# Mutating a minibinder against a Flavobacteriaceae DUF4177 protein

The target was a DUF4177 domain-containing protein from Flavobacteriaceae.

Target sequence: MEYKVIPFAAHIDHKTGSSNNVALQLEQIINKYNQDGWTYIRMETISNNVASDAGCFGLGAKPGFTVVSNMLVFKK

Starting minibinder: GEPTAKEILEDPELLQEAIAEAYAEFLEEIDDAPEPGQRYKIEIKSYKRGGDDFLDFELTLVDEEGEPVPIPYSYREFRKRLRN

The predicted pose of the binder on its target:
């Protein structure tokens, strides 16, 4: 069983700024992958905590932060 | 071509792709789906070891409140490490 996970970041058109635009973008992605034989399973919103344990001086370590990601899950 | 751990952490698009790839690999390993009301939570840890940057991806199964689901048997947390 193969899985494919696609990050989804909706683009909001300032002219319309509507949920319809987001829904259309989602539909287009789902249909695109369906045409390649992928079956859409679900979308998951994942909140990730990024912890910075590597505080080496001068090497650009970052403070911890949270990332919110929308992930589309497909399978074949 | 291959991005480093630091490059991934500094580029939101690369980070999202790395998360998606780790999640897909996890799903392929367990070949299972969460029950309704459950979801995976991903914790990302960055650290340095021996002069290299590392990203560890730890996936846990959580309920709607974000609490870890107790799994006394075959279901296990997935961890993935990326190296330079």
């Amino acid at each position: 069983m193969e899985y494919k996970v696609i990050p989804f970041a909706a683009h909001i058109d300032h002219k319309t700024g509507s949920s319809n635009n987001v829904a259309l973008q989602l539909e287009q992605i789902i249909n695109k992958y369906n045409q390649d034989g992928w079956t859409y399973i679900r979308m998951e919103t994942i909140s990730n905590n990024v912890a910075s344990d590597a505080g080496c001086f001068g090497l650009g370590a970052k403070p911890g932060f949270t990332v919110v990601s929308n992930m589309l899950v497909f399978k074949k | 071509g291959e991005p480093t751990a630091k490059e991934i952490l500094e580029d939101p698009e690369l980070l999202q792709e790395a998360i998606a790839e780790a999640y897909a690999e996890f799903l392929e390993e367990i070949d299972d789906a969460p029950e309704p009301g459950q979801r995976y939570k991903i914790e990302i840890k960055s650290y340095k070891r021996g002069g290299d940057d590392f990203l560890d991806f730890e996936l846990t199964l959580v309920d709607e409140e974000g609490e870890p689901v107790p799994i006394p048997y075959s279901y296990r947390e997935f961890r993935k490490r990326l190296r330079n």

All structures, and all effects of mutations on binding, were computed rather than measured.

## Trial 1: Gln16Asn/Ala20Ile

Gln16Asn/Ala20Ile was predicted to be deleterious. On the binder's second helix, Gln16 had touched target Pro7 and hydrogen-bonded to target Ser69, while Ala20 nestled against target Val5, Pro7 and Met71. The mutant could not be placed reliably, so lost reach at 16 and crowding at 20 were only possible explanations. The start remained the running best.

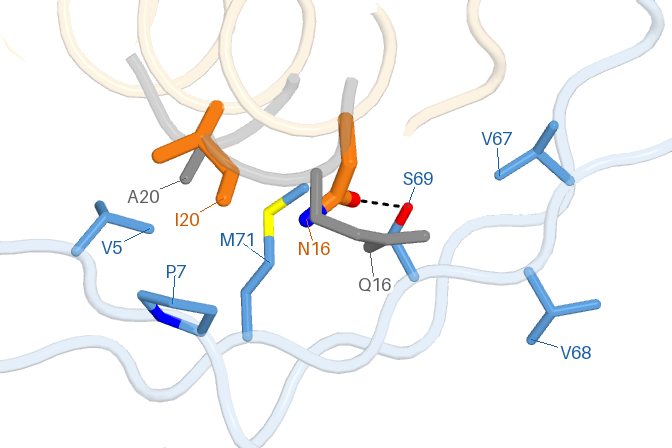
Gln16Asn/Ala20Ile near target Val5, Pro7, Ser69 and Met71, with old side chains gray, new ones orange and target residues blue. Each close-up shows one of several predicted models, with close polar atoms joined by dashes; the description keeps to bonds found in a majority of the models.

## Trial 2: Ala20Tyr

Ala20Tyr alone also came out as deleterious in the prediction. No trustworthy model of the complex emerged, but an aromatic ring probably could not fit where alanine's methyl had met target Val5, Pro7 and Met71.

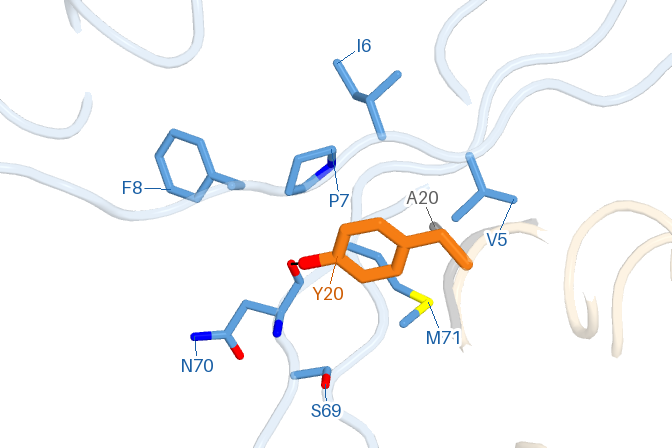
Ala20Tyr beside target Val5, Pro7 and Met71.

## Trial 3: Ala33Asp

Ala33Asp was predicted to be beneficial and became the running best. Alanine in this binder loop had made no lasting contact, whereas aspartate formed a salt bridge with target Arg42. Pairing those opposite charges likely accounted for the gain.

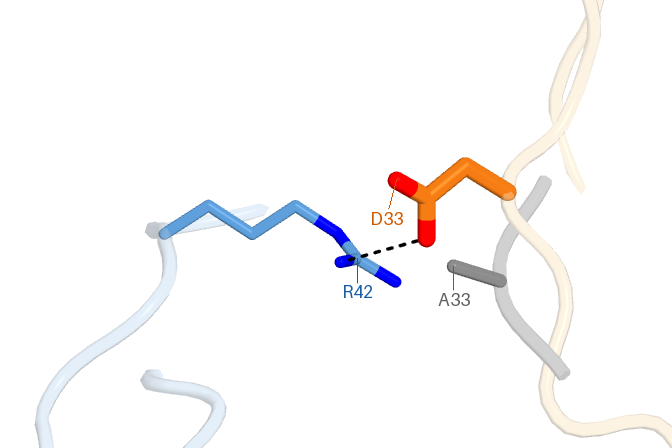
Ala33Asp with target Arg42.

## Trial 4: Leu9Phe/Ile44Ala

Leu9Phe/Ile44Ala had a neutral predicted effect and was not kept. On the binder's first helix, Phe9 leaned against target Val50, which leucine had only grazed. On its first strand, Ala44 retained the backbone hydrogen bond to target Asn49 but lost isoleucine's contact with Val50 and backbone bond to Ala51.

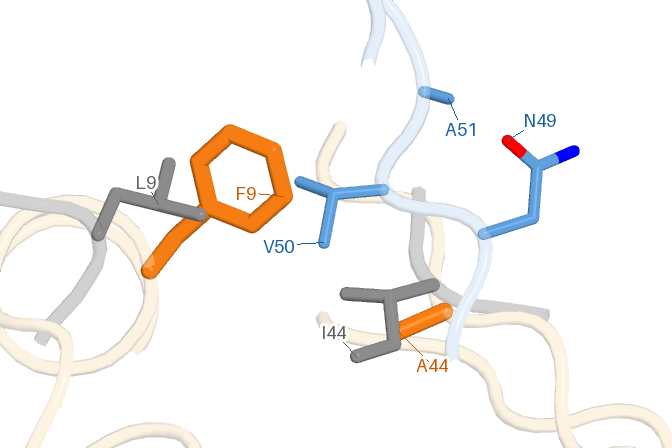
Leu9Phe/Ile44Ala near target Asn49, Val50 and Ala51.

## Trial 5: Leu9Phe

By itself, Leu9Phe was computed to be neutral, leaving the running best unchanged. The ring again reached target Val50, while binder Gln16 lost its packing against target Ser69, as it also had in trial 4. The comparison suggested that Ile44Ala had cost little.

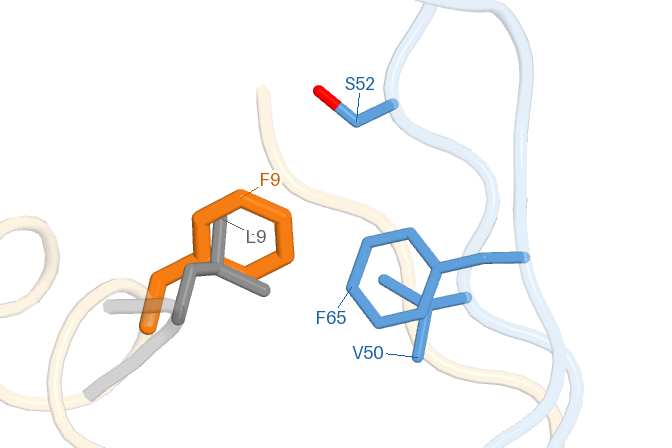
Leu9Phe near target Val50, Ser52 and Phe65.

## Trial 6: Ala24Ser/Asn84Arg

The prediction for Ala24Ser/Asn84Arg was neutral, and neither mutation was retained. Ser24, on the binder's second helix, preserved the contact with target Val5 and added Tyr3, apparently being small enough to fit. The binder's terminal residue 84 had no stable partner in either form.

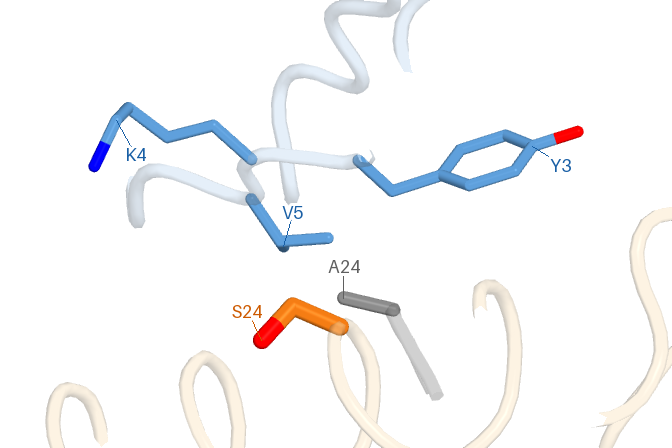
Ala24Ser against target Tyr3, Lys4 and Val5.

## Trial 7: Glu43Asn/Ile44Ala/Asp53Tyr

Glu43Asn/Ile44Ala/Asp53Tyr was predicted to be beneficial, and all three were carried forward. Binder Glu43 had hydrogen-bonded to target Asn49, whereas Asn43 merely brushed target Ser47. At binder position 44, the backbone bonds shifted from target Asn49 and Ala51 to Ser47 and Asn49, and the packing moved from Val50 to Asn48. Position 53, on the binder's second strand, made no persistent contact before or after.

Elsewhere, binder Ile19, Asp33 and Ile42 gained interactions with target Ile46, Tyr3 and Glu44, respectively. The binder may have settled into a better fit, but no single mutation could be credited.

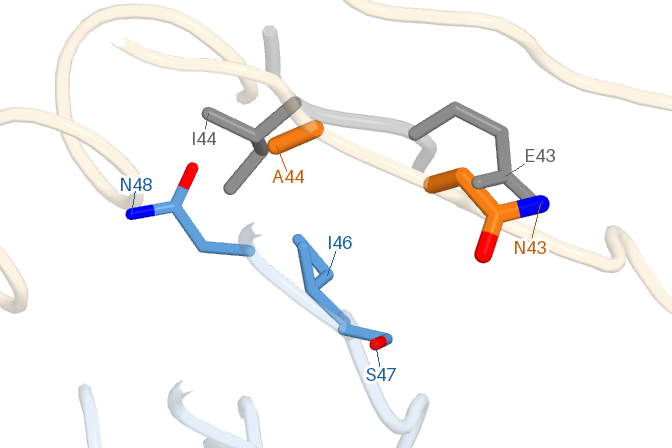
Glu43Asn/Ile44Ala near target Ile46, Ser47 and Asn48, with the old binder overlaid on the new pose.

## Trial 8: Glu28Trp

Glu28Trp was modelled as neutral and set aside. The glutamate on the binder's second helix had lain against target Glu2 and Tyr3 and hydrogen-bonded to the Tyr3 backbone. Tryptophan bonded to the backbone of target Met1 instead, perhaps an even exchange.

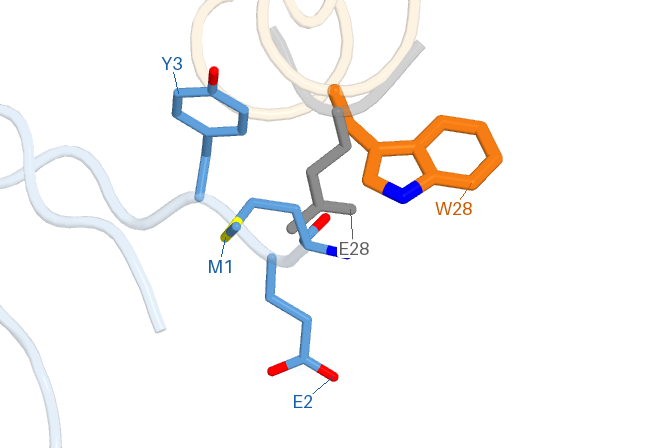
Glu28Trp beside target Met1, Glu2 and Tyr3.

## Trial 9: Asp31Thr/Tyr40Ala

Asp31Thr/Tyr40Ala was predicted to be deleterious. In the binder's loop, Asp31 had touched target Met1, hydrogen-bonded to Tyr3 and formed a salt bridge with Lys75, none of which threonine preserved. On the binder's first strand, Ala40 met target Ile46, replacing tyrosine's glancing contacts with Arg42 and Glu44. Losing the carboxylate was a plausible cause, although the mutations were not separated.

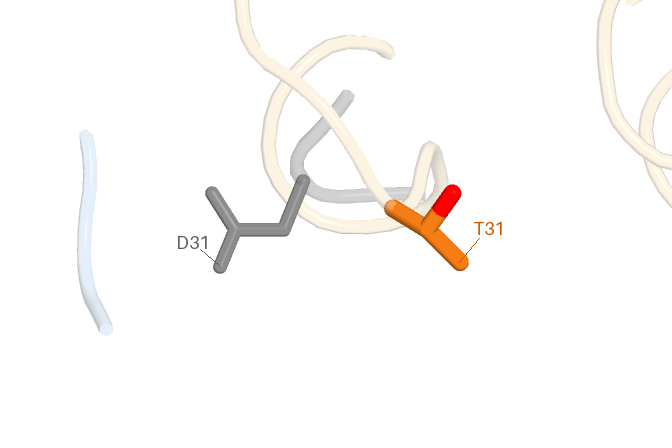
Asp31Thr, with the old binder overlaid on the new pose.

## Trial 10: Glu10Ala

Glu10Ala gave a neutral prediction and was not adopted. Neither side chain at this position on the binder's first helix engaged the target consistently.

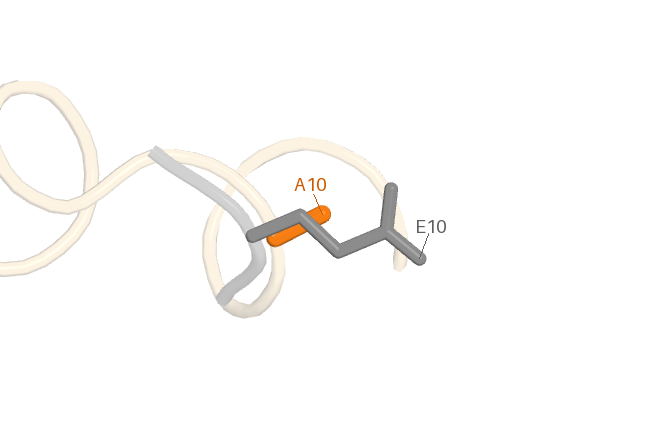
Glu10Ala on the binder.

## Trial 11: Leu27Ser/Ser46Leu

Together, Leu27Ser/Ser46Leu were predicted to be neutral, so the running best stood. Binder Ser27 still touched target Tyr3. Binder Leu46 kept the backbone bonds to target Asn49 and Ala51, but traded serine's hydrogen bond to Asn48 for hydrophobic contact with Val50. Backbone pairing needs no particular side-chain group, which may explain the tolerance.

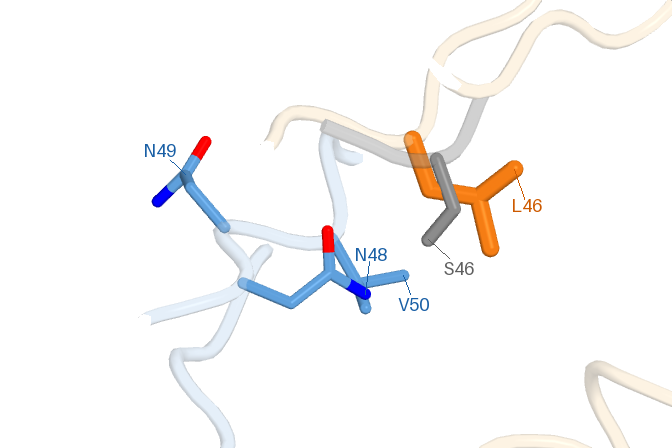
Ser46Leu beside target Asn48, Asn49 and Val50.

## Trial 12: Glu17His/Ile42Lys

For Glu17His/Ile42Lys, the computed effect was deleterious. His17 on the binder's second helix made fuller contact with target Pro7 than glutamate had. Binder Lys42 gained a salt bridge with target Glu44 but lost isoleucine's contact with Ile46 and backbone bond to Ser47. The charge pair may not have repaid those losses, though His17 could also have contributed.

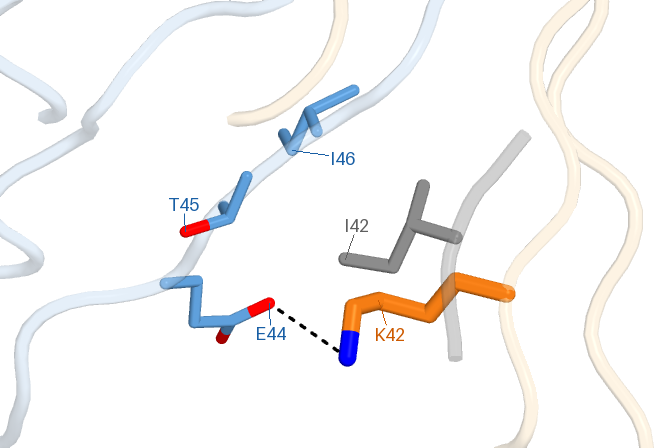
Ile42Lys near target Glu44, Thr45 and Ile46.

## Trial 13: Asp32Phe

Asp32Phe was predicted to be neutral and was dropped. Where aspartate had only skimmed target Tyr3, this loop position now bonded to it through the backbone and rested against target Arg42. Binder Tyr40 also gained hydrogen bonds to target Arg42 and Glu44. However, binder Asp33 lost its bonds to target Tyr3, Arg42 and Lys75, so gains and losses probably cancelled.

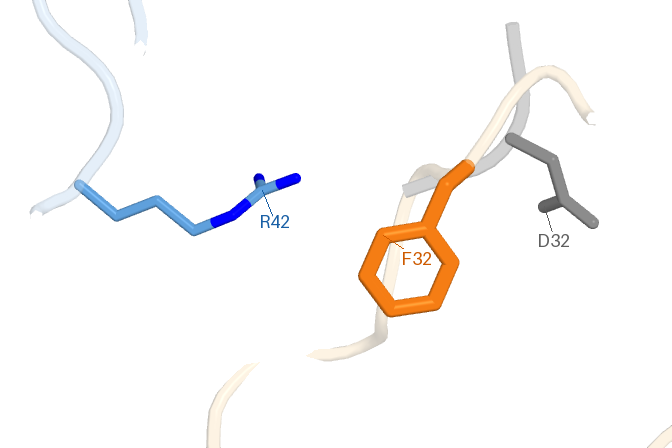
Asp32Phe with target Arg42.

## Trial 14: Leu9Phe

On this background, Leu9Phe was predicted to be beneficial and joined the running best. Neither leucine nor phenylalanine held a lasting target contact here, so the contacts did not explain the difference from trial 5.

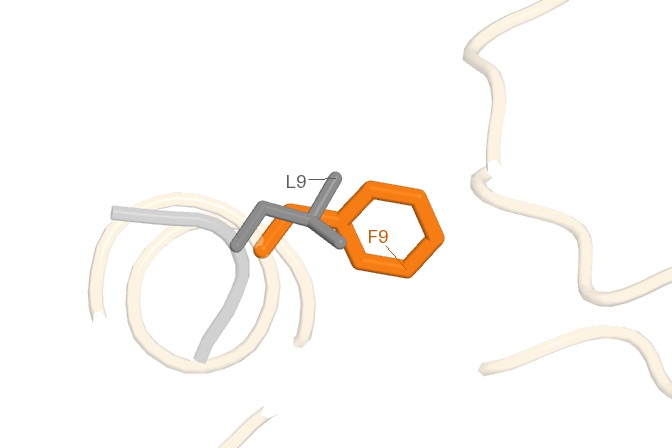
Leu9Phe on the binder.

## Trial 15: Ala24Phe

Ala24Phe was strongly deleterious in the prediction. Phenylalanine touched target Tyr3 and Val5, just as alanine had, but its helix neighbours suffered: binder Gln16 lost its hydrogen bond to target Ser69, and binder Ala20 and Glu28 lost target Val5 and Glu2, respectively. Since serine had been tolerated, the ring's bulk probably displaced the helix.

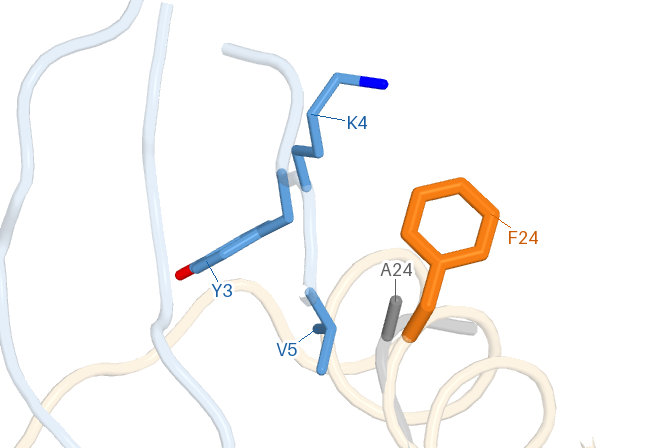
Ala24Phe against target Tyr3, Lys4 and Val5.

## Trial 16: Ala20Phe/Ile42His/Ser46Asn

Ala20Phe/Ile42His/Ser46Asn had a large deleterious predicted effect. Binder Phe20 added target Ile6 to alanine's contacts. Binder His42 hydrogen-bonded to target Glu44 but lost the backbone bond to Ser47, while binder Asn46 retained most of serine's interactions. Binder Ile19 and Tyr23 both parted from target Ile46. Crowding at 20 and weaker strand pairing at 42 would fit earlier trials, but neither was isolated here.

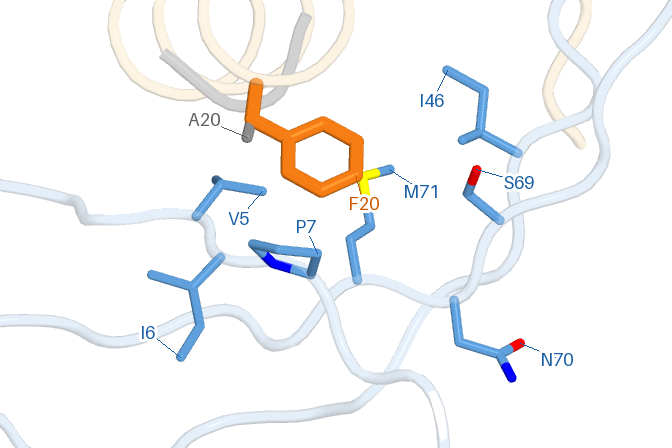
Ala20Phe among target Val5, Ile6, Pro7, Ile46 and Met71.

## Trial 17: Leu27Tyr

Leu27Tyr was predicted to be strongly deleterious. Tyrosine kept leucine's contact with target Tyr3, reached Val73 and hydrogen-bonded to Arg42 and Glu44. Meanwhile, binder Ala24 and Asp33 lost interactions with target Tyr3, and binder Asp31 lost target Met1. Accommodating the longer, polar side chain may have cost more than its new bonds returned.

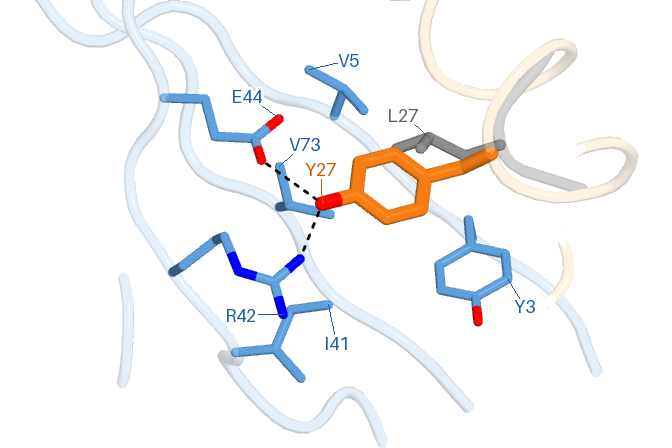
Leu27Tyr among target Tyr3, Arg42, Glu44 and Val73.

## Trial 18: Glu10Ala/Lys45Leu

Glu10Ala/Lys45Leu was computed to be beneficial and was kept. Binder position 10 still had no regular partner. On the binder's first strand, Leu45 settled against target Asn49, whereas lysine had only grazed Asn48 and Asn49. Binder Leu27 gained target Val73, and binder Asp31 lost target Met1. The earlier neutral result for Glu10Ala pointed toward Leu45, although the background had since changed.

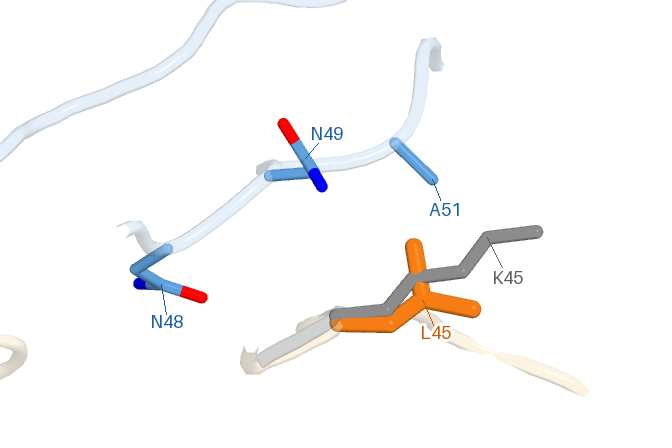
Lys45Leu near target Asn48, Asn49 and Ala51.

## What the predictions favor

The overall best came from trial 18. It carried Leu9Phe/Glu10Ala/Ala33Asp/Glu43Asn/Ile44Ala/Lys45Leu/Asp53Tyr and was predicted to be far better than the start, with a confidently modelled interface.

Final sequence: GEPTAKEIFADPELLQEAIAEAYAEFLEEIDDDPEPGQRYKINALSYKRGGDYFLDFELTLVDEEGEPVPIPYSYREFRKRLRN

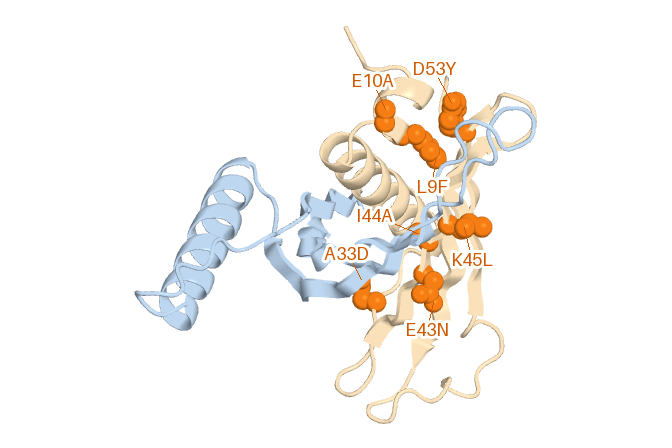
The final complex, with the target pale blue, the binder pale orange and side chains that differ from the start as orange spheres.

On the binder's second helix, the predictions favor small residues at 20 and 24, close against target Val5 and its neighbours. Around them, hydrophobic Ile19 and Leu27 cover target Ile46 and Tyr3, while binder Gln16 and Tyr23 supply hydrogen bonds to target Ser69 and Glu44.

In the following loop, they favor aspartate at 33, facing target Arg42 and Lys75, and more tentatively keeping binder Asp31.

Along the binder's first strand, they favor backbone pairing of positions 42, 44 and 46 with target Ser47, Asn49 and Ala51, with isoleucine at 42 and probably leucine at 45. Alanine suffices at 44.

The main things to avoid are aromatic rings at binder positions 20 and 24, tyrosine at 27, and probably lysine or histidine at 42. A new contact should be weighed against whatever its neighbours lose.